The target was a response regulatory domain-containing protein from Burkholderiaceae, possibly a single domain of a longer chain.

Target sequence: MHDKTVCIIDDEMAMRQSLESLVRSMGVRVRLYASAEAFLEQGRSGPLHCIVCDIQMQRMSGIELLACLRAGRCDVPVIFVTAHPSARRLLEARRLGAMCVLEKPFDPRELVQWLMRALARC

The starting design was a 75-residue minibinder: SRKRVYAFSRYDEKGNLIWIQVEVEDGKVTRSRITVISPEGKITTSDPPEIDAPAEINGKKVRVIVKDGKITIIR

The site on the target included a helix carrying Met15, Ser18 and Leu22, a loop from Lys104 to Asp107, and the following helix with Pro108 and Arg109. The binder laid its β-strands across this mix of nonpolar and polar groups. All structures and binding effects described here were computed, and none was measured. Each step mutated the best design so far, called the reference, and was compared with it.

## Step 1

Y6F, E23D and I43L came out far behind the start in the prediction. Binder Tyr6 had rested against target Glu12 and binder Ile43 against target Arg109, while binder Glu23 only grazed the target loop. Although chemically conservative, the mutations left no reliable model of the complex, so the cause could not be traced.

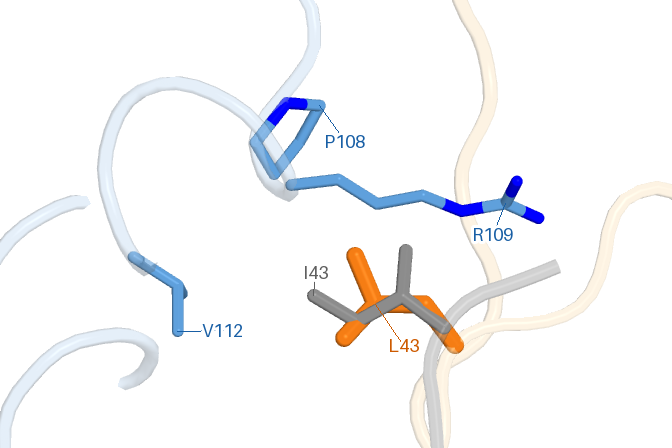
I43L near target Pro108, Arg109 and Val112, with the old side chain gray, the new one orange and target residues blue. Only one of the repeated predictions is pictured each time, with dashes for its possible hydrogen bonds; some don't hold up in repeat predictions, and the text doesn't count them.

## Step 2

Pairing F8Y with E23D also left the design far behind in the prediction. Binder position 8 skimmed target Ser18 with or without the added hydroxyl, and the shorter Asp23 settled against target Pro105. These contacts did not explain the drop. E23D appeared in both setbacks, but never alone.

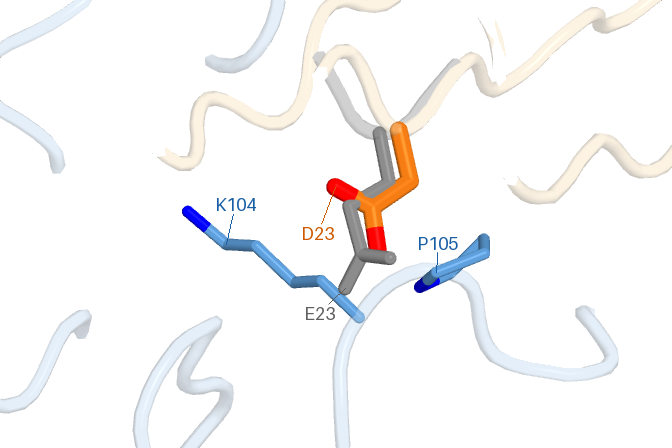
E23D beside target Lys104 and Pro105.

## Step 3

W19M came out ahead in the prediction and became the reference. In the binder's second strand, Trp19 had covered target Ser18, Leu19, Leu22, Phe106 and Pro108, of which methionine kept only Ser18 and Leu22. Elsewhere, binder Arg4 gained a salt bridge to target Glu12, and binder Gln21 and Glu23 packed against target Phe106 and Pro105, respectively. Replacing the large, rigid indole with a flexible side chain may have let the surrounding sheet sit better, even though the residue itself touched less.

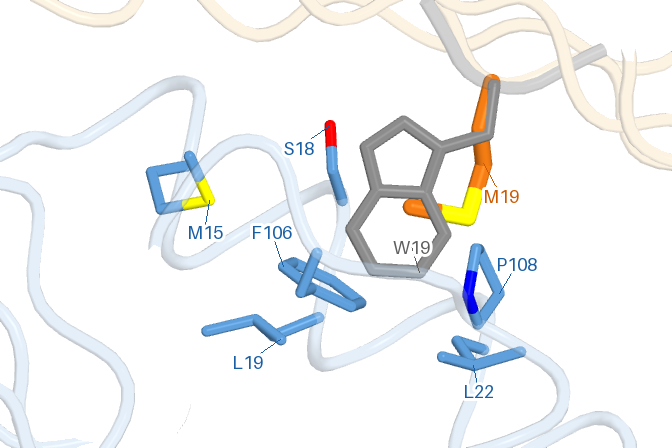
W19M among target Ser18, Leu19, Leu22, Phe106 and Pro108.

## Step 4

With F8Y, I37N and N58W, the prediction put the variant far behind the new reference. Binder Ile37 exchanged nonpolar contact with target Leu22 for a hydrogen bond to Ser25. Binder Asn58, in a loop, had touched target Met13 and made a backbone hydrogen bond to Gln17, whereas tryptophan found no lasting partner. Binder Ile43 also lost target Val112, and position 8 stayed marginal. Any of these losses could have contributed.

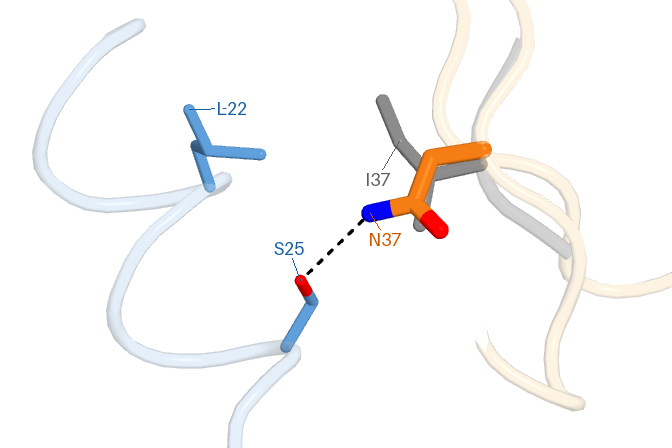
I37N next to target Leu22 and Ser25.

## Step 5

Q21W and I57S finished far behind in the prediction. Binder Gln21 had hydrogen-bonded to the backbone of target Phe106. Tryptophan spread over more of the target, including Met15, Leu19 and Pro108, and bonded to Ser18, but gave up that backbone bond. Binder Ser57 reached target Glu12, while binder Val5 and Ile43 lost target Pro105 and Val112, respectively. The bulky ring may have gained its contacts at its neighbors' expense.

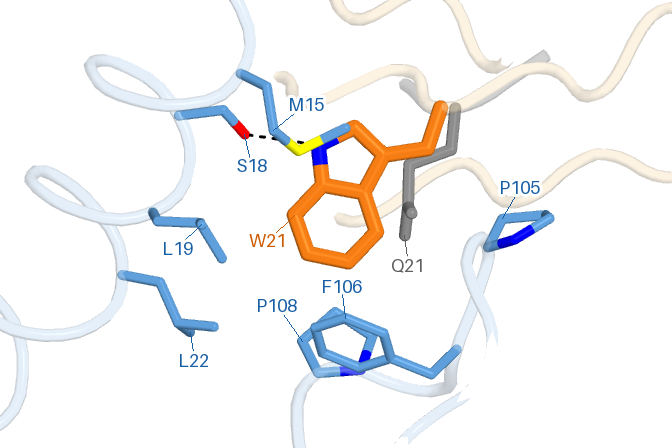
Q21W surrounded by target Met15, Ser18, Leu19, Pro105, Phe106 and Pro108.

## Step 6

The combination of A7Y, Q21V and I57S fell far behind in the prediction, and its placement on the target was uncertain. Binder Ala7 had sat against target Met15, where tyrosine may not have fit. Valine at binder position 21 had no amide to offer the target's Phe106 backbone, while binder Ile57 had made only glancing contact to begin with.

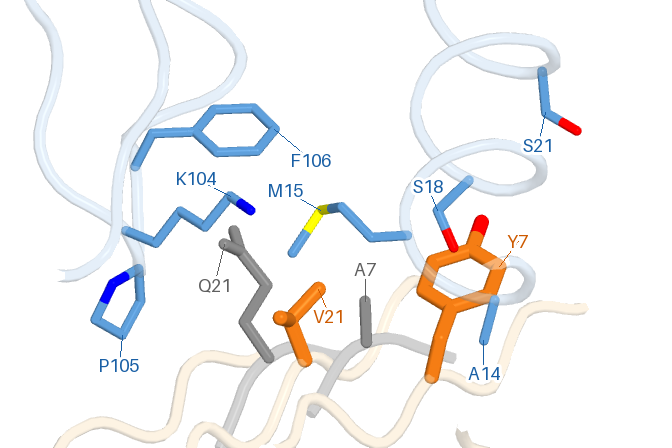
A7Y and Q21V laid onto the reference pose, near target Met15, Ser18, Pro105 and Phe106.

## Step 7

V5D with Q21Y came out far behind in the prediction, without a dependable bound arrangement. Binder Val5 had lain against target Lys104 and Pro105. Aspartate might look attractive beside a lysine, but putting a charge into a packed contact costs it its hydration. Tyrosine meanwhile replaced the amide of binder Gln21, so either mutation could have been responsible.

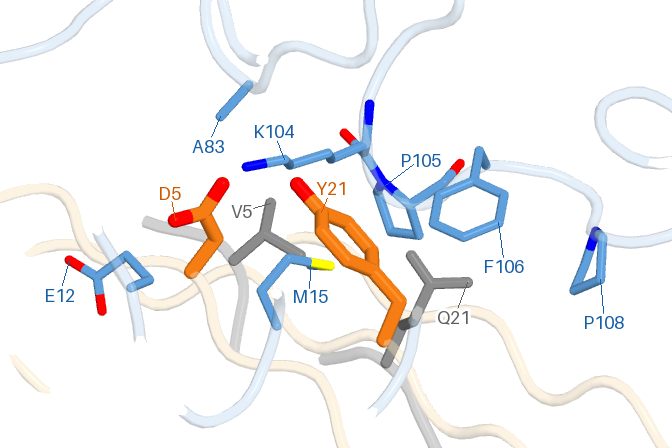
Q21Y and V5D superimposed on the reference pose, with target Met15, Lys104, Pro105 and Phe106.

## Step 8

K3T, Q21L and T35L likewise landed far behind in the prediction. Binder Lys3 had formed a salt bridge with target Glu103 and a hydrogen bond to the Ala83 backbone, both probably beyond threonine's reach. The leucines removed the polar end of binder Gln21 and added bulk where binder Thr35 met target Pro108. No trustworthy complex emerged to distinguish these possibilities.

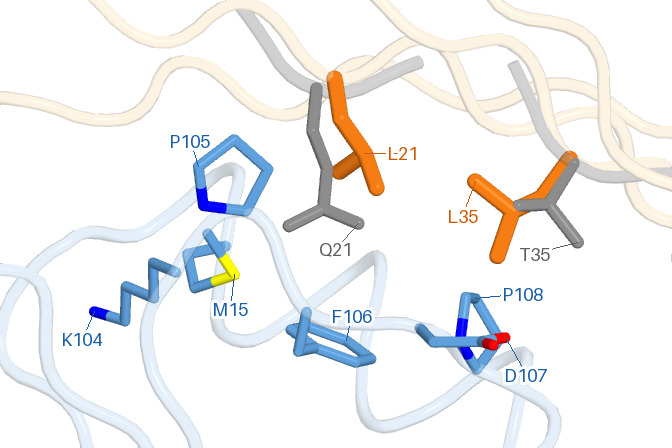
Q21L and T35L placed on the reference pose, by target Pro105, Phe106, Asp107 and Pro108.

## Step 9

S9H, M19F and R31K came out about level in the prediction and were not kept. Binder Ser9 had engaged only target Ser18, whereas histidine also touched Gln17 and hydrogen-bonded to Ser21. Binder Phe19 recovered the contacts of the original tryptophan, and Lys31 formed a salt bridge with target Glu103. At target Glu12, packing by binder Tyr6 replaced the salt bridge from Arg4. As in step 3, broader contact at position 19 did not mean better predicted binding.

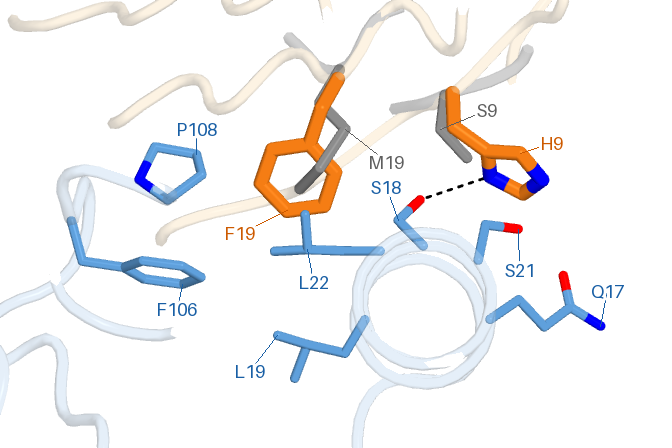
M19F and S9H facing target Gln17, Ser18, Ser21, Leu22 and Phe106.

## Step 10

S9H, R33L and P48A moved ahead in the prediction, and all were carried forward. Binder His9 again lay along target Gln17, Ser18 and Ser21, hydrogen-bonding to both serines. Binder Leu33 gave up arginine's bonds to the target loop backbone and rested on Pro105, whose nonpolar ring suits leucine. Position 48, in a binder loop, made no lasting contact before or after.

In addition, binder Met19 reached target Pro108, binder Thr45 bonded to target Asp107, and the binder's Phe8 backbone bonded to target Ser18. Since S9H had also been part of a level result, the gain could not be assigned to it alone.

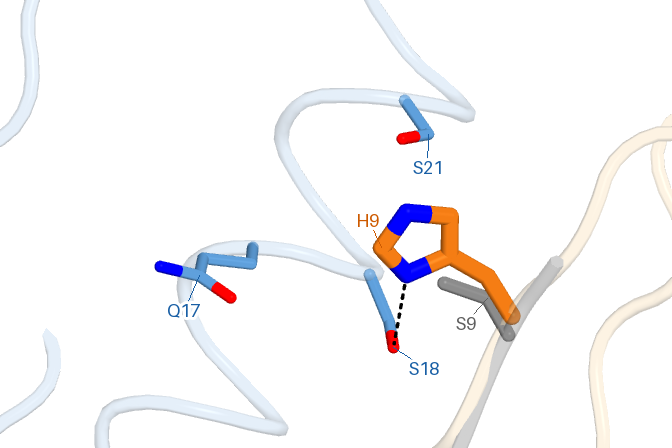
S9H alongside target Gln17, Ser18 and Ser21.

## Step 11

Adding G41L and I57W put the design ahead in the prediction, making it the reference. Binder Gly41, in the fourth strand, had offered no side chain, while leucine reached target Ser25 and Met26, plausibly extending the nonpolar interface along the helix. Binder Trp57 leaned on target Ala14, as isoleucine had in the previous reference.

Binder Leu17 also gained target Leu22, and binder Asn58 bonded to the target's Ala14 backbone as its neighbor Gly59 took over the bond to target Gln17. The binder's Arg4 salt bridge and Phe8 backbone bond were lost. Neither mutation was tested alone.

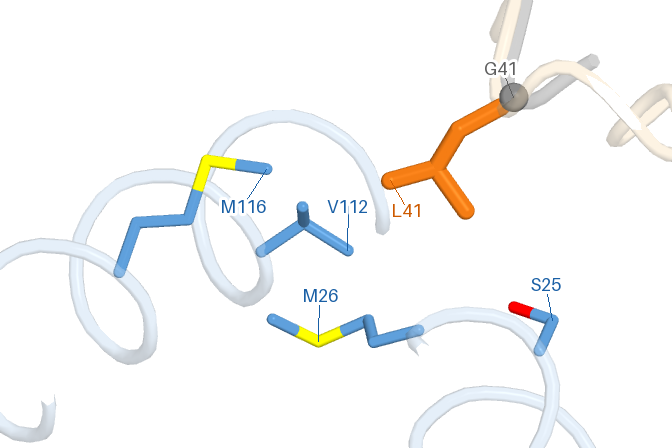
G41L near target Ser25, Met26, Val112 and Met116.

## Step 12

H9N and N58I trailed far behind this reference in the prediction. Binder Asn9 hydrogen-bonded to target Ser18, Ser21 and the Gln17 backbone, but binder Ile58 lost asparagine's contacts with target Met13 and Ala14. Binder Leu17 and Met19 both came off target Leu22, and Met19 traded target Pro108 for Phe106. The added hydrogen bonds apparently could not compensate.

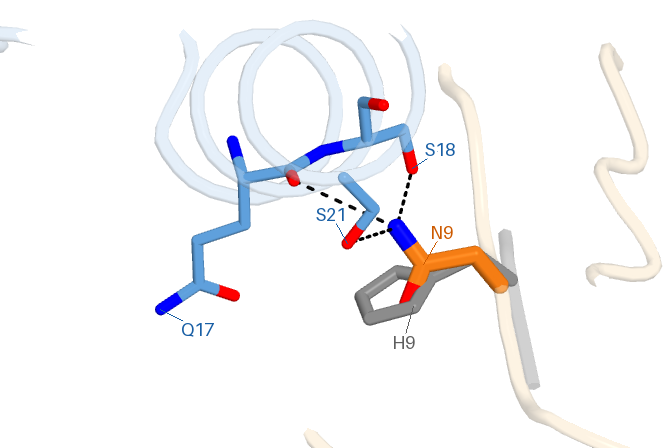
H9N with target Gln17, Ser18 and Ser21.

## Step 13

H9T, again with N58I, came out far behind in the prediction. Binder Thr9 touched target Ser18 and Ser21 without histidine's hydrogen bond, and Ile58 remained disengaged. Target Leu22 again lost binder Leu17 and Met19, the latter also leaving target Ser18 and gaining Phe106. The repetition cast suspicion on N58I, although both variants also lacked His9.

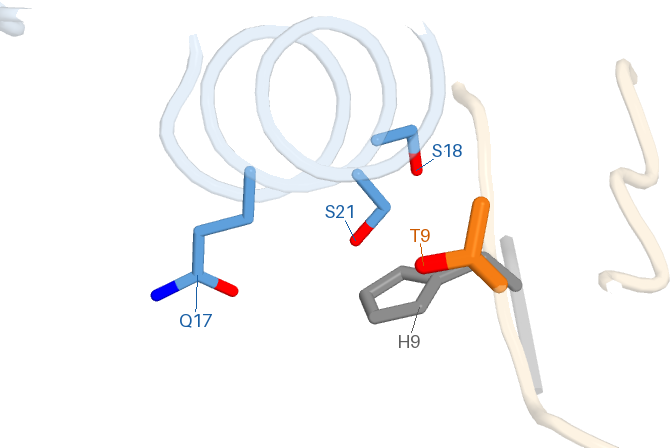
H9T opposite target Gln17, Ser18 and Ser21.

## Step 14

The prediction placed H9A with L41G far behind. Binder Ala9 still touched target Ser18 but lost the hydrogen bond and the contact with Gln17. Returning binder position 41 to glycine released target Ser25 and Met26, and binder Leu17 slipped off target Leu22. Binder Asn58 was unchanged here, which suggested that His9, Leu41 or both mattered in their own right.

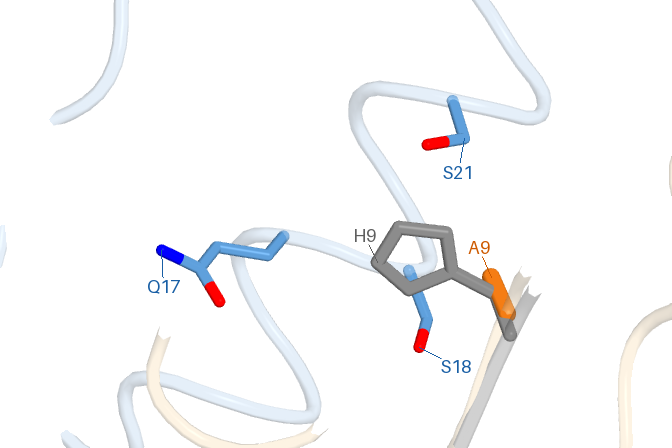
H9A close to target Gln17, Ser18 and Ser21.

## Step 15

T45I and N58F ended far behind in the prediction. Without its hydroxyl, binder position 45 lost the hydrogen bond to target Asp107 and leaned on Arg109 instead. Binder Phe58, like tryptophan and isoleucine before it, found no stable contact. Binder Ile43 and Trp57 also lost target Val112 and Ala14, respectively, and binder Met19 shifted from target Pro108 to Phe106, suggesting a disturbance across the interface.

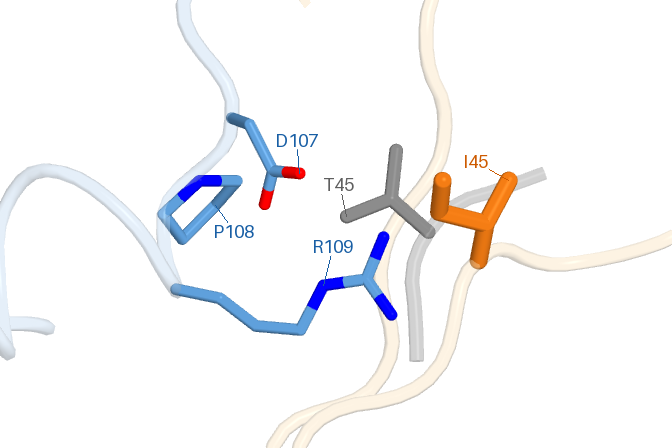
T45I beside target Asp107, Pro108 and Arg109.

## Step 16

V5D, Q21Y and G59Y came out far behind in the prediction, with no reliable placement on the target. Binder Val5 and Gln21 had held the target loop, and the backbone of binder Gly59 had bonded to target Gln17. V5D and Q21Y had already fared this way in step 7, so little could be concluded about G59Y.

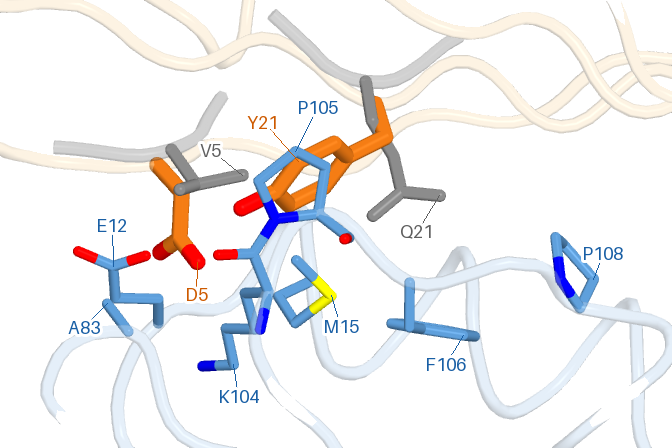
V5D and Q21Y overlaid on the reference pose, near target Met15, Lys104, Pro105 and Phe106.

## The final design and what the predictions favored

The best design was that of step 11, carrying S9H, W19M, R33L, G41L, P48A and I57W. It came out far ahead of the start in the prediction, with a confidently modelled interface.

Final sequence: SRKRVYAFHRYDEKGNLIMIQVEVEDGKVTRSLITVISPELKITTSDAPEIDAPAEWNGKKVRVIVKDGKITIIR

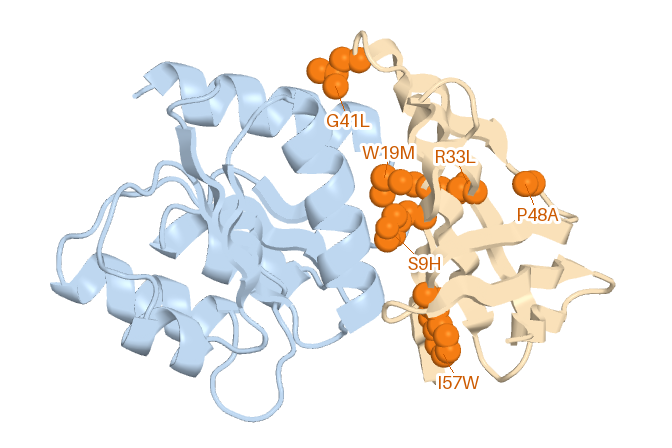
The whole final complex, with the target pale blue, the binder pale orange and side chains that differ from the start as orange spheres.

Along the target helix, the predictions favored nonpolar cover of Leu22 by binder Leu17, Met19 and Ile37, extended by Leu41 toward target Met26. Methionine over tryptophan at position 19 was the only preference isolated by a single mutation, so the rest were inferences from combinations. The favored binder also had a small Ala7 against target Met15, a hydrogen-bonding His9 at target Ser18, and Trp57 with a compact, polar Asn58 around target Ala14 and Met13.

At the target loop, the predictions favored aliphatic Val5 and Leu33 from the binder against Pro105, together with specific polar pairings: binder Gln21 to the target's Phe106 backbone, Lys3 to target Glu103, and Thr45 to target Asp107.

The changes to avoid, as far as these predictions went, were aromatic or aliphatic replacements for binder Gln21 or Asn58, aspartate at binder positions 5 or 23, and mutations that pulled the binder off target Leu22. Extra contacts at one position did not rescue variants that gave up these interactions.